# Mutating a minibinder against cysteine dioxygenase

The starting design was a helical minibinder of 66 residues with no reliably predicted position on its target, cysteine dioxygenase from an Acidimicrobiaceae bacterium. All complexes described here were modelled, and all binding outcomes are predictions, not measurements.

Target sequence: MFYRFNNLKKKIPFPFIDIYFFKWNELKPTGIHNHAKNGCYVFLLKGKIKEDIYNNSLKRINTNVYHSPSISYMNDKIGYHCIQPLKKSISIHIYHPKDHQTKYFINNK

Starting binder: NELSKEFSKEEKEIYRKELKRLKKKRRKTIKEIKKAIGDKERFEALMHLKMAVSTSIMAIEIVLAN

This is the structural model for those sequences.
């Protein structure tokens, strides 16, 4: 439910891919989630984000910090991730193929 | 547009420079794709790079649009 916590997500119609603009007004993590079949590209247009990467057992295996401008890529072979904005940020997210339904995972540890 | 309003004049100028660099990168990537015909792994990686660069160009053009 990250999109209901004052974050703005806008889908731009486009053939074969989904393009979303995210406005990160709150500094809350997204939760651990998966990606589209062919992955997700993230272009950070403004701000600063932290990305925690998790394996299939939901253990954190890496942490990255990105400053604008930057582009990064994630797919389910690399792992799952959790994004936490470190300041107010704006990003574009590109998914392939279209209509990926994001699945969220709860890490009890 | 609404997204464009989130960026200052100074930030838009940074993105005009970035747009020029990305368009040059797209041209170079297309040339490398042509050379990678027959190398499946390299060809697929370059196609993914082209997709990332092209979508970034589109996003910046939306930011810069009036």
């Amino acid at each position: 439910m990250f999109y209901r916590f004052n974050n703005l997500k806008k889908k731009i119609p486009f053939p074969f891919i989904d393009i979303y603009f995210f406005k990160w007004n709150e500094l809350k993590p997204t939760g651990i989630h998966n990606h589209a079949k062919n992955g997700c590209y993230v272009f950070l247009l403004k701000g600063k984000i932290k990305e925690d990467i998790y394996n299939n057992s939901l253990k954190r295996i890496n942490t990255n910090v990105y400053h604008s401008p930057s582009i990064s890529y994630m797919n389910d072979k690399i792992g799952y991730h959790c994004i936490q904005p470190l300041k107010k940020s704006i990003s574009i997210h590109i998914y392939h193929p279209k209509d990926h339904q994001t699945k969220y995972f709860i890490n009890n540890k | 547009n609404e997204l464009s309003k989130e960026f200052s004049k100074e930030e838009k100028e940074i993105y005009r420079k970035e747009l020029k660099r990305l368009k040059k990168k797209r041209r170079k990537t297309i040339k490398e794709i042509k050379k990678a015909i027959g190398d499946k792994e390299r060809f697929e990686a370059l196609m993914h790079l082209k997709m990332a660069v092209s979508t970034s160009i589109m996003a910046i053009e939306i930011v810069l649009a009036n």

Each candidate was made from the parent, the best design up to that point, and compared with it. Mutations always refer to the binder.

## 1. Y15Q

Binder Y15, in helix 2, had no assignable contacts. With glutamine there, computed binding went up sharply, and the candidate became the parent. Q15 hydrogen-bonded to the backbone of target L45, probably helping to position the helix, though why tyrosine fared so differently is unclear.

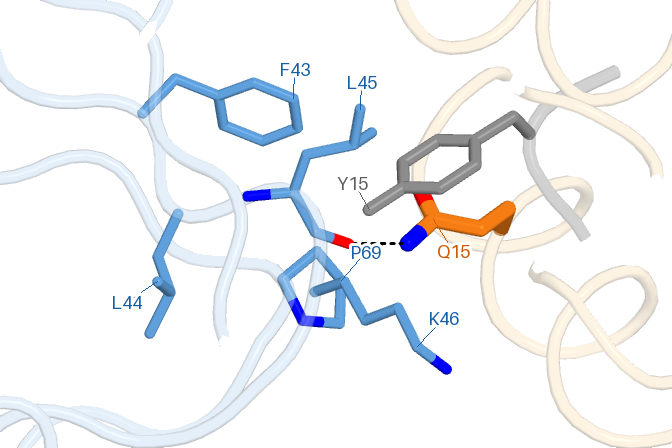
Y15Q near target L45, K46 and P69, with the old side chain gray, the new one orange and target residues blue. The close-ups each come from a single predicted structure, whose polar contacts are dashed; the text goes by what most predictions agree on, which may be fewer bonds.

## 2. Q15Y, H48N, I60W

Binder Q15 bonded to the target's L45 backbone. In helix 3, H48 lay against target Y41 and H96 and hydrogen-bonded to the I94 backbone, while I60 touched target F43. The candidate ranked far worse and could not be placed reliably. Restoring tyrosine may have been enough to cause this.

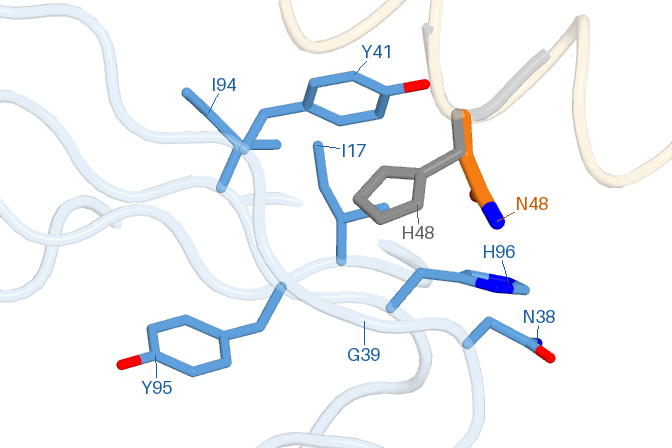
H48N overlaid on the parent's pose, near target Y41, I94 and H96.

## 3. E6L

Binder E6, in helix 1, formed a salt bridge with target K23 and a backbone hydrogen bond to target K46. The leucine version was predicted to bind far more weakly. It kept the backbone bond, so the likely cost was losing the charge pair with nothing in exchange.

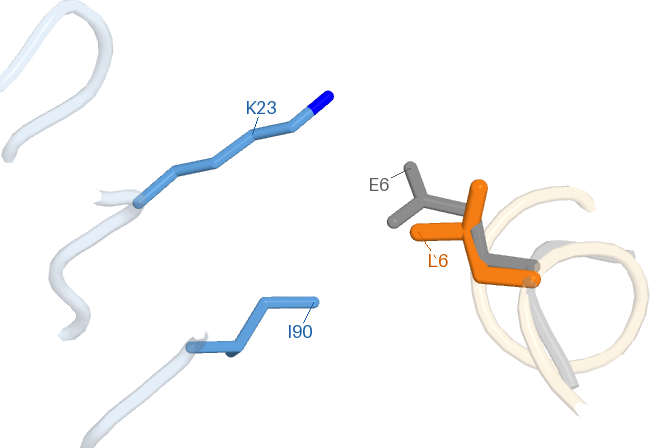
E6L beside target K23 and I90.

## 4. Q15Y, A45S, T55I

Binder Q15 bonded to target L45; in helix 3, A45 had no lasting contact and T55 touched target I19 and I94. Computed binding dropped steeply. Y15 kept the backbone bond, rested on target L45 and P69 and hydrogen-bonded to S68. I55 added target I92, and S45 stayed free. These richer contacts do not explain the drop.

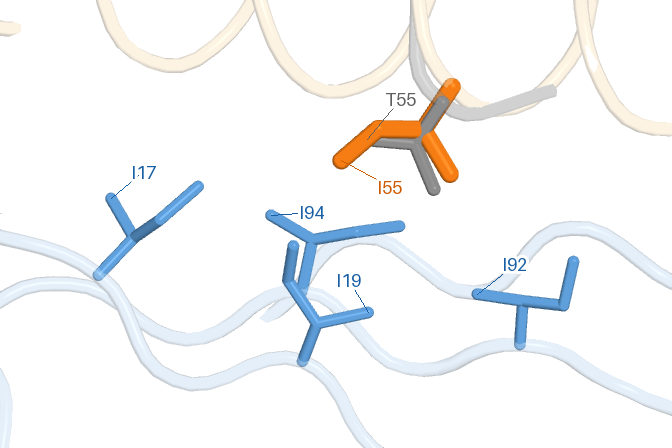
T55I among target I19, I92 and I94.

## 5. Q15L

This mutation removed the amide of Q15, the binder's hydrogen-bond partner for the target's L45 backbone. The candidate came out behind in the prediction. L15 still touched that residue, but its side chain cannot hydrogen-bond, which may be why the pose shifted. Binder L3 moved from target L45 to K10 and I12, and binder E6 left target K23 and K46 for L8.

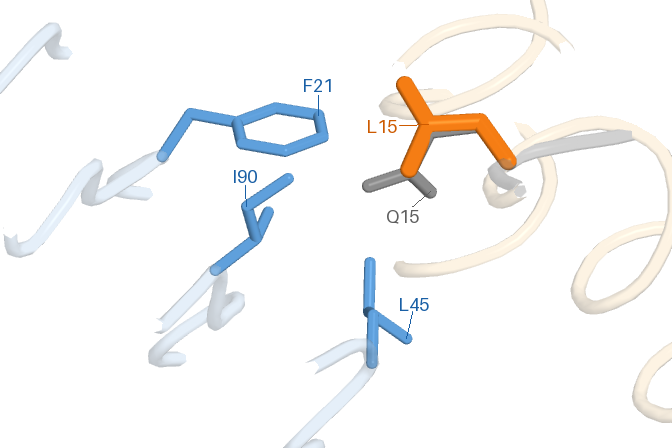
Q15L near target F21, L45 and I90, with the parent overlaid on the candidate's pose.

## 6. T55L

Binder T55 sat against target I19 and I94. Leucine in its place ranked far worse. L55 retained only target I94, suggesting that reaching I19 mattered more than added hydrophobicity.

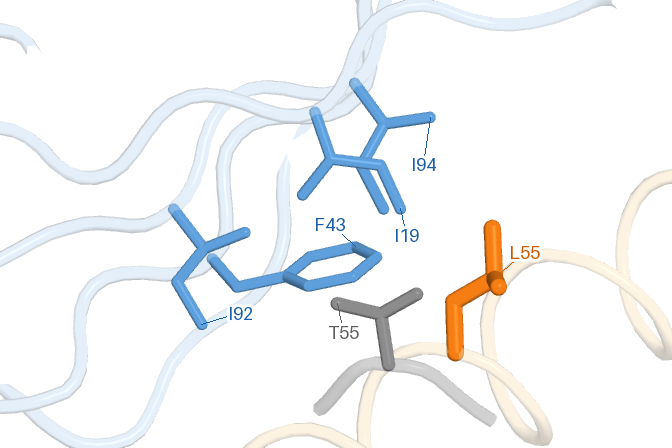
T55L with target I19, F43, I92 and I94.

## 7. F7L, Q15E, S56I

Binder F7, in a loop, touched target L45 and K46, Q15 bonded to target L45, and S56 in helix 3 met target F43. Predicted binding fell a long way, and no dependable pose remained. Glutamate cannot donate a hydrogen bond as glutamine can, but any of the mutations could have been responsible.

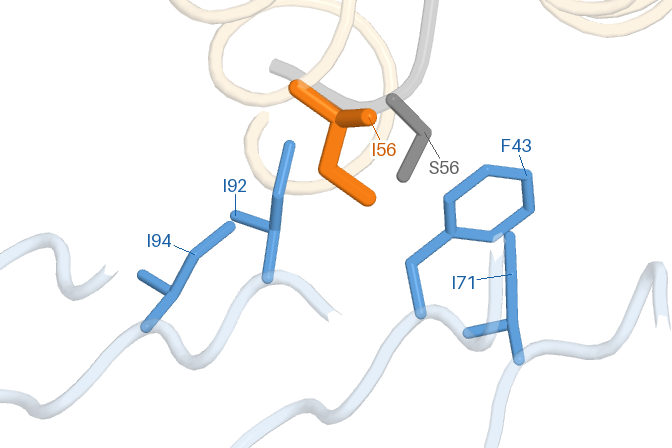
S56I near target F43, I71, I92 and I94.

## 8. E6R

Arginine reversed the charge of binder E6, which paired with target K23 and bonded through its backbone to K46. The candidate finished far behind in the prediction. It adopted a different pose in which R6 had no stable partner, plausibly because arginine and lysine repel.

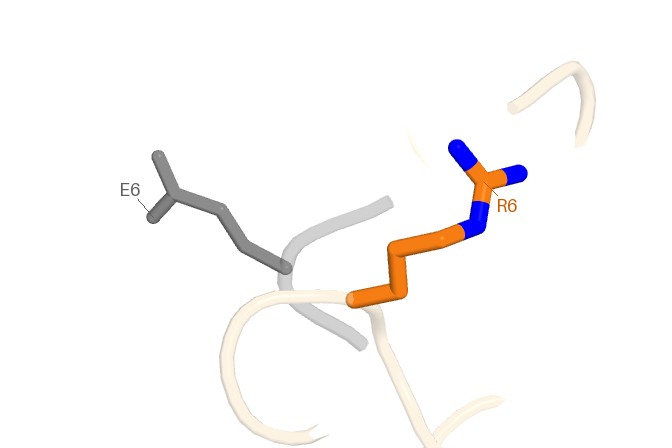
E6R with the parent overlaid on the candidate's pose and no target residue close enough to draw.

## 9. E41D, H48F, L49K

In binder helix 3, E41 had no lasting contact, H48 engaged target Y41, H96 and the I94 backbone, and L49 touched target Y41. This candidate was predicted to bind more tightly and became the parent, carrying these mutations along with Q15.

F48 nestled among target I17, N38, G39, Y41, I94, Y95 and H96, while D41 stayed free and K49 kept target Y41. Elsewhere, binder Q15, L22 and E44 gained contact with target P69, F43 and H96, respectively. A phenyl ring plausibly suits this partly aromatic pocket, although the gain cannot be assigned to one mutation.

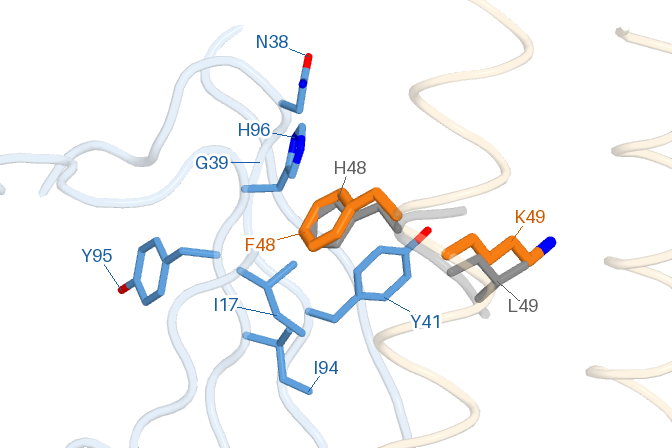
H48F and L49K with target I17, N38, Y41, I94 and H96.

## 10. Q15W, R21L, M51A

Binder Q15 contacted target L45 and P69, R21 in helix 2 grazed target I71, and M51 in helix 3 lay on target F16 and I17. The combination ranked far worse. W15 covered target F43, L45 and P69 without the backbone bond, L21 had no stable partner, and A51 kept methionine's neighbors. Binder E6, M47 and M58 gained target I90, F16 and F14, respectively. The lost bond or the smaller side chain at 51 may have outweighed these additions.

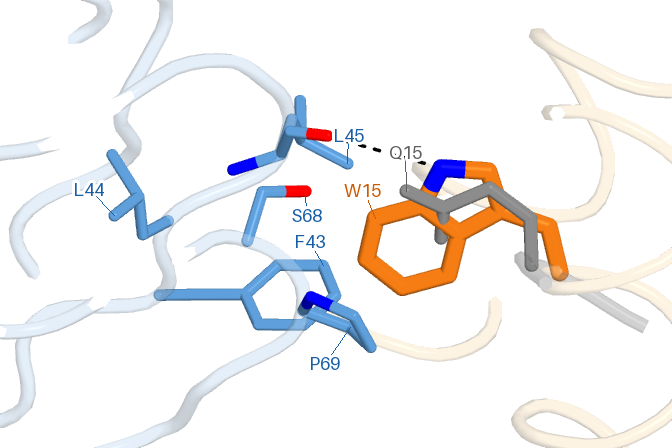
Q15W beside target F43, L45 and P69.

## 11. E6M

Binder E6 still held target K23 by a salt bridge and K46 by a backbone bond. Methionine left computed binding about level, and the parent was retained. M6 kept the backbone bond and reached target I90. That nonpolar contact may have offset the missing salt bridge, or this parent may have depended on it less.

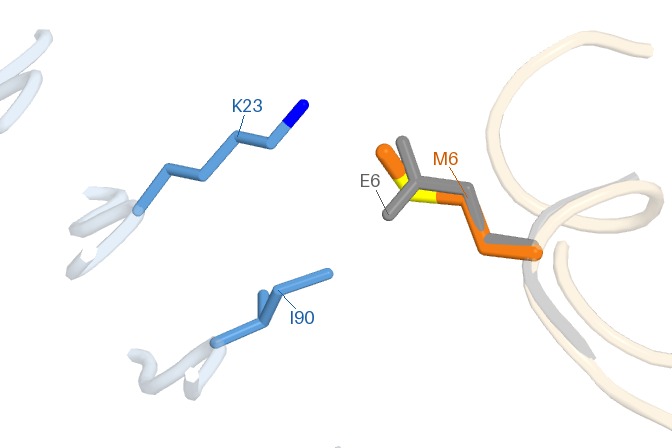
E6M beside target K23 and I90.

## 12. R21W

Binder R21 only brushed target I71. Tryptophan ranked about the same and was not carried forward. W21 found no consistent contact, suggesting that this position contributed little to the interface.

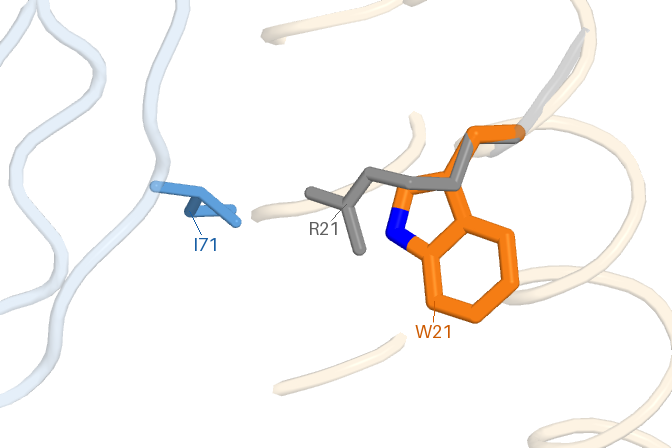
R21W near target I71.

## 13. E11N, F48Y, A52P

Binder E11, in helix 2, formed a salt bridge with target K46. In helix 3, F48 filled its pocket and A52 touched target Y41 and I94. Computed binding went down heavily, leaving no trustworthy pose. Proline tends to disrupt helices and is a plausible cause, but the lost charge or added hydroxyl could also have contributed.

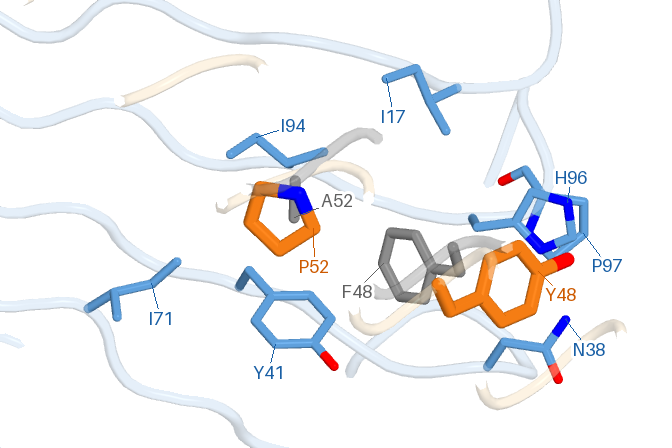
F48Y and A52P overlaid on the parent's pose, near target Y41, I94 and H96.

## 14. F48S

Binder F48 occupied the pocket around target Y41, I94 and H96. With serine, the design was predicted to bind more weakly. S48 touched and hydrogen-bonded to target H96 alone, while binder Q15 lost target P69 and binder E44 lost target H96. A small polar group apparently could not replace the ring's broad packing.

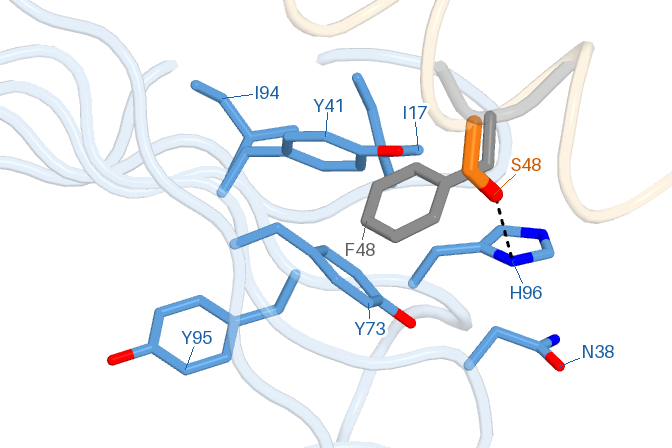
F48S among target I17, Y41, I94 and H96.

## 15. E11F, I14L, A52V

Binder E11 paired with target K46, I14 in helix 2 rested on target P69, and A52 faced target Y41 and I94. The candidate came out far behind in the prediction, with no settled placement. Valine may have crowded a tight spot, but its effect cannot be separated from the lost salt bridge or the change at 14.

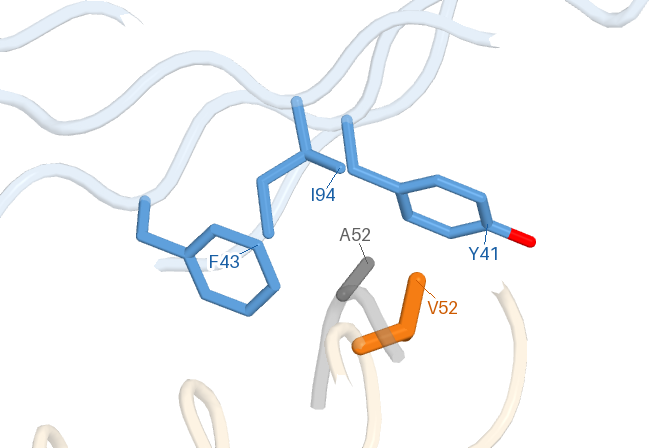
A52V near target Y41, F43 and I94.

## 16. L3F

Binder L3, in helix 1, touched target L45. Phenylalanine made no appreciable difference to predicted binding, so the parent stayed. F3 additionally reached target F21 and I90; the contacts do not reveal why this brought no benefit.

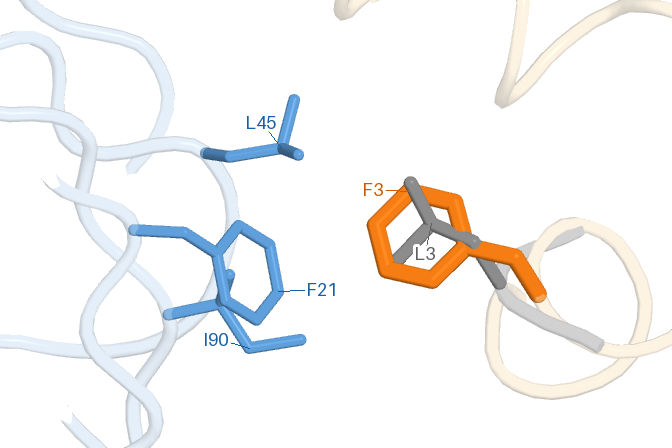
L3F with target F21, L45 and I90.

## 17. Q15Y

Binder Q15 bonded to the target's L45 backbone and touched P69. Restoring tyrosine ranked about level with the parent, which kept its place. Y15 preserved both interactions, leaned on target L45 and hydrogen-bonded to target S68. Binder A59 switched from target L45 to F43, while binder F7 and L22 lost target L45 and F43, respectively. Since tyrosine had fared far worse in the starting design, the mutations from candidate 9 apparently made it tolerable.

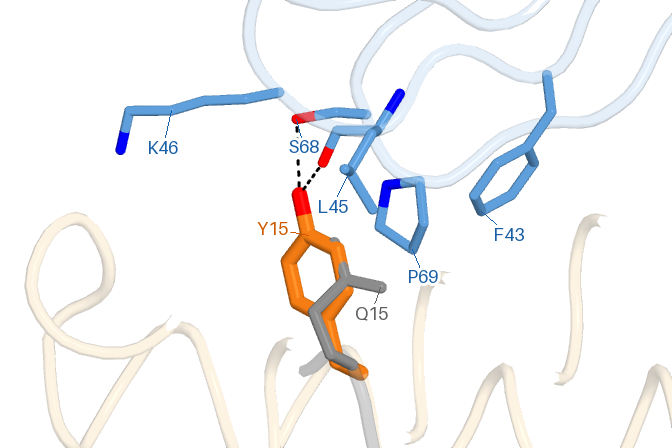
Q15Y beside target L45, S68 and P69.

## 18. A52G

Glycine removed the methyl group of binder A52, which lay against target Y41 and I94. Computed binding went down sharply, and the pose became uncertain. Alanine probably both filled a small space and steadied helix 3, which glycine would make more flexible.

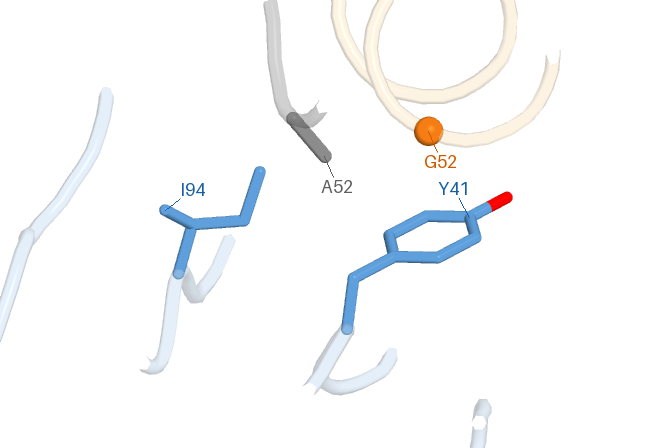
A52G next to target Y41 and I94.

## 19. T55Q

Binder T55 contacted target I19 and I94. Glutamine came out roughly even in the prediction and was not adopted. Q55 exchanged target I94 for F14 but, unlike leucine in the earlier parent, kept I19, which may be the more useful contact.

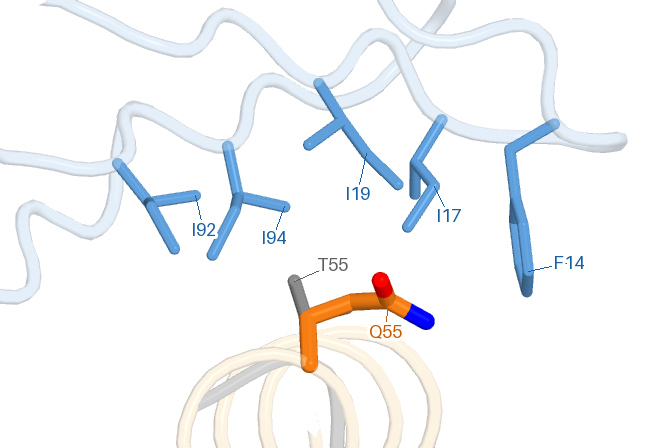
T55Q among target F14, I19 and I94.

## What the predictions favor

The best design overall was candidate 9, carrying Y15Q, E41D, H48F and L49K. It ranked far better than the start and had a confidently predicted interface.

Final binder: NELSKEFSKEEKEIQRKELKRLKKKRRKTIKEIKKAIGDKDRFEALMFKKMAVSTSIMAIEIVLAN

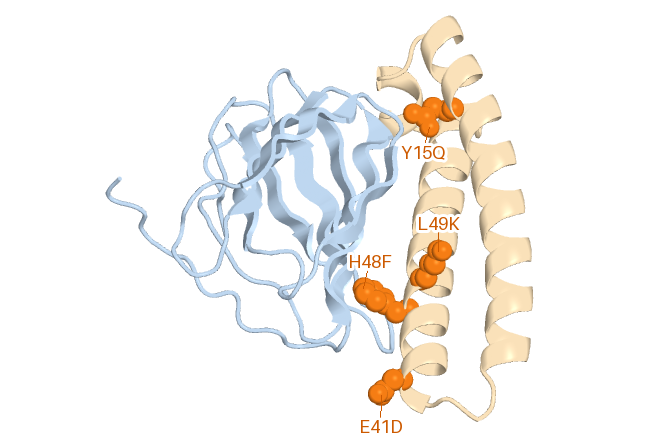
The final complex, with the target pale blue, the binder pale orange and side chains that differ from the start as orange spheres.

The predictions favor a helix laid across the target's largely hydrophobic strands. Along it, they favor phenylalanine at binder position 48 in the pocket around target Y41, I94 and H96, alanine at 52, and threonine or glutamine at 55 reaching target I19. Binder S56, A59, I60 and V63 continued this face over target F43 and L45, though none was mutated alone.

Beside that helix, the predictions favor a hydrogen bond from binder position 15 to the target's L45 backbone, supplied by glutamine or, in the final background, tyrosine. At position 6 they favor glutamate facing target K23, with methionine against target I90 about equal in the final design. Binder E11 also paired with target K46, but its contribution was never isolated.

The single mutations argue against leucine or arginine at binder position 6, leucine at 15 or 55, serine at 48 and glycine at 52. Proline and valine at 52 are suspect only from combinations. Larger aromatic side chains at 3 and 21 brought no predicted gain.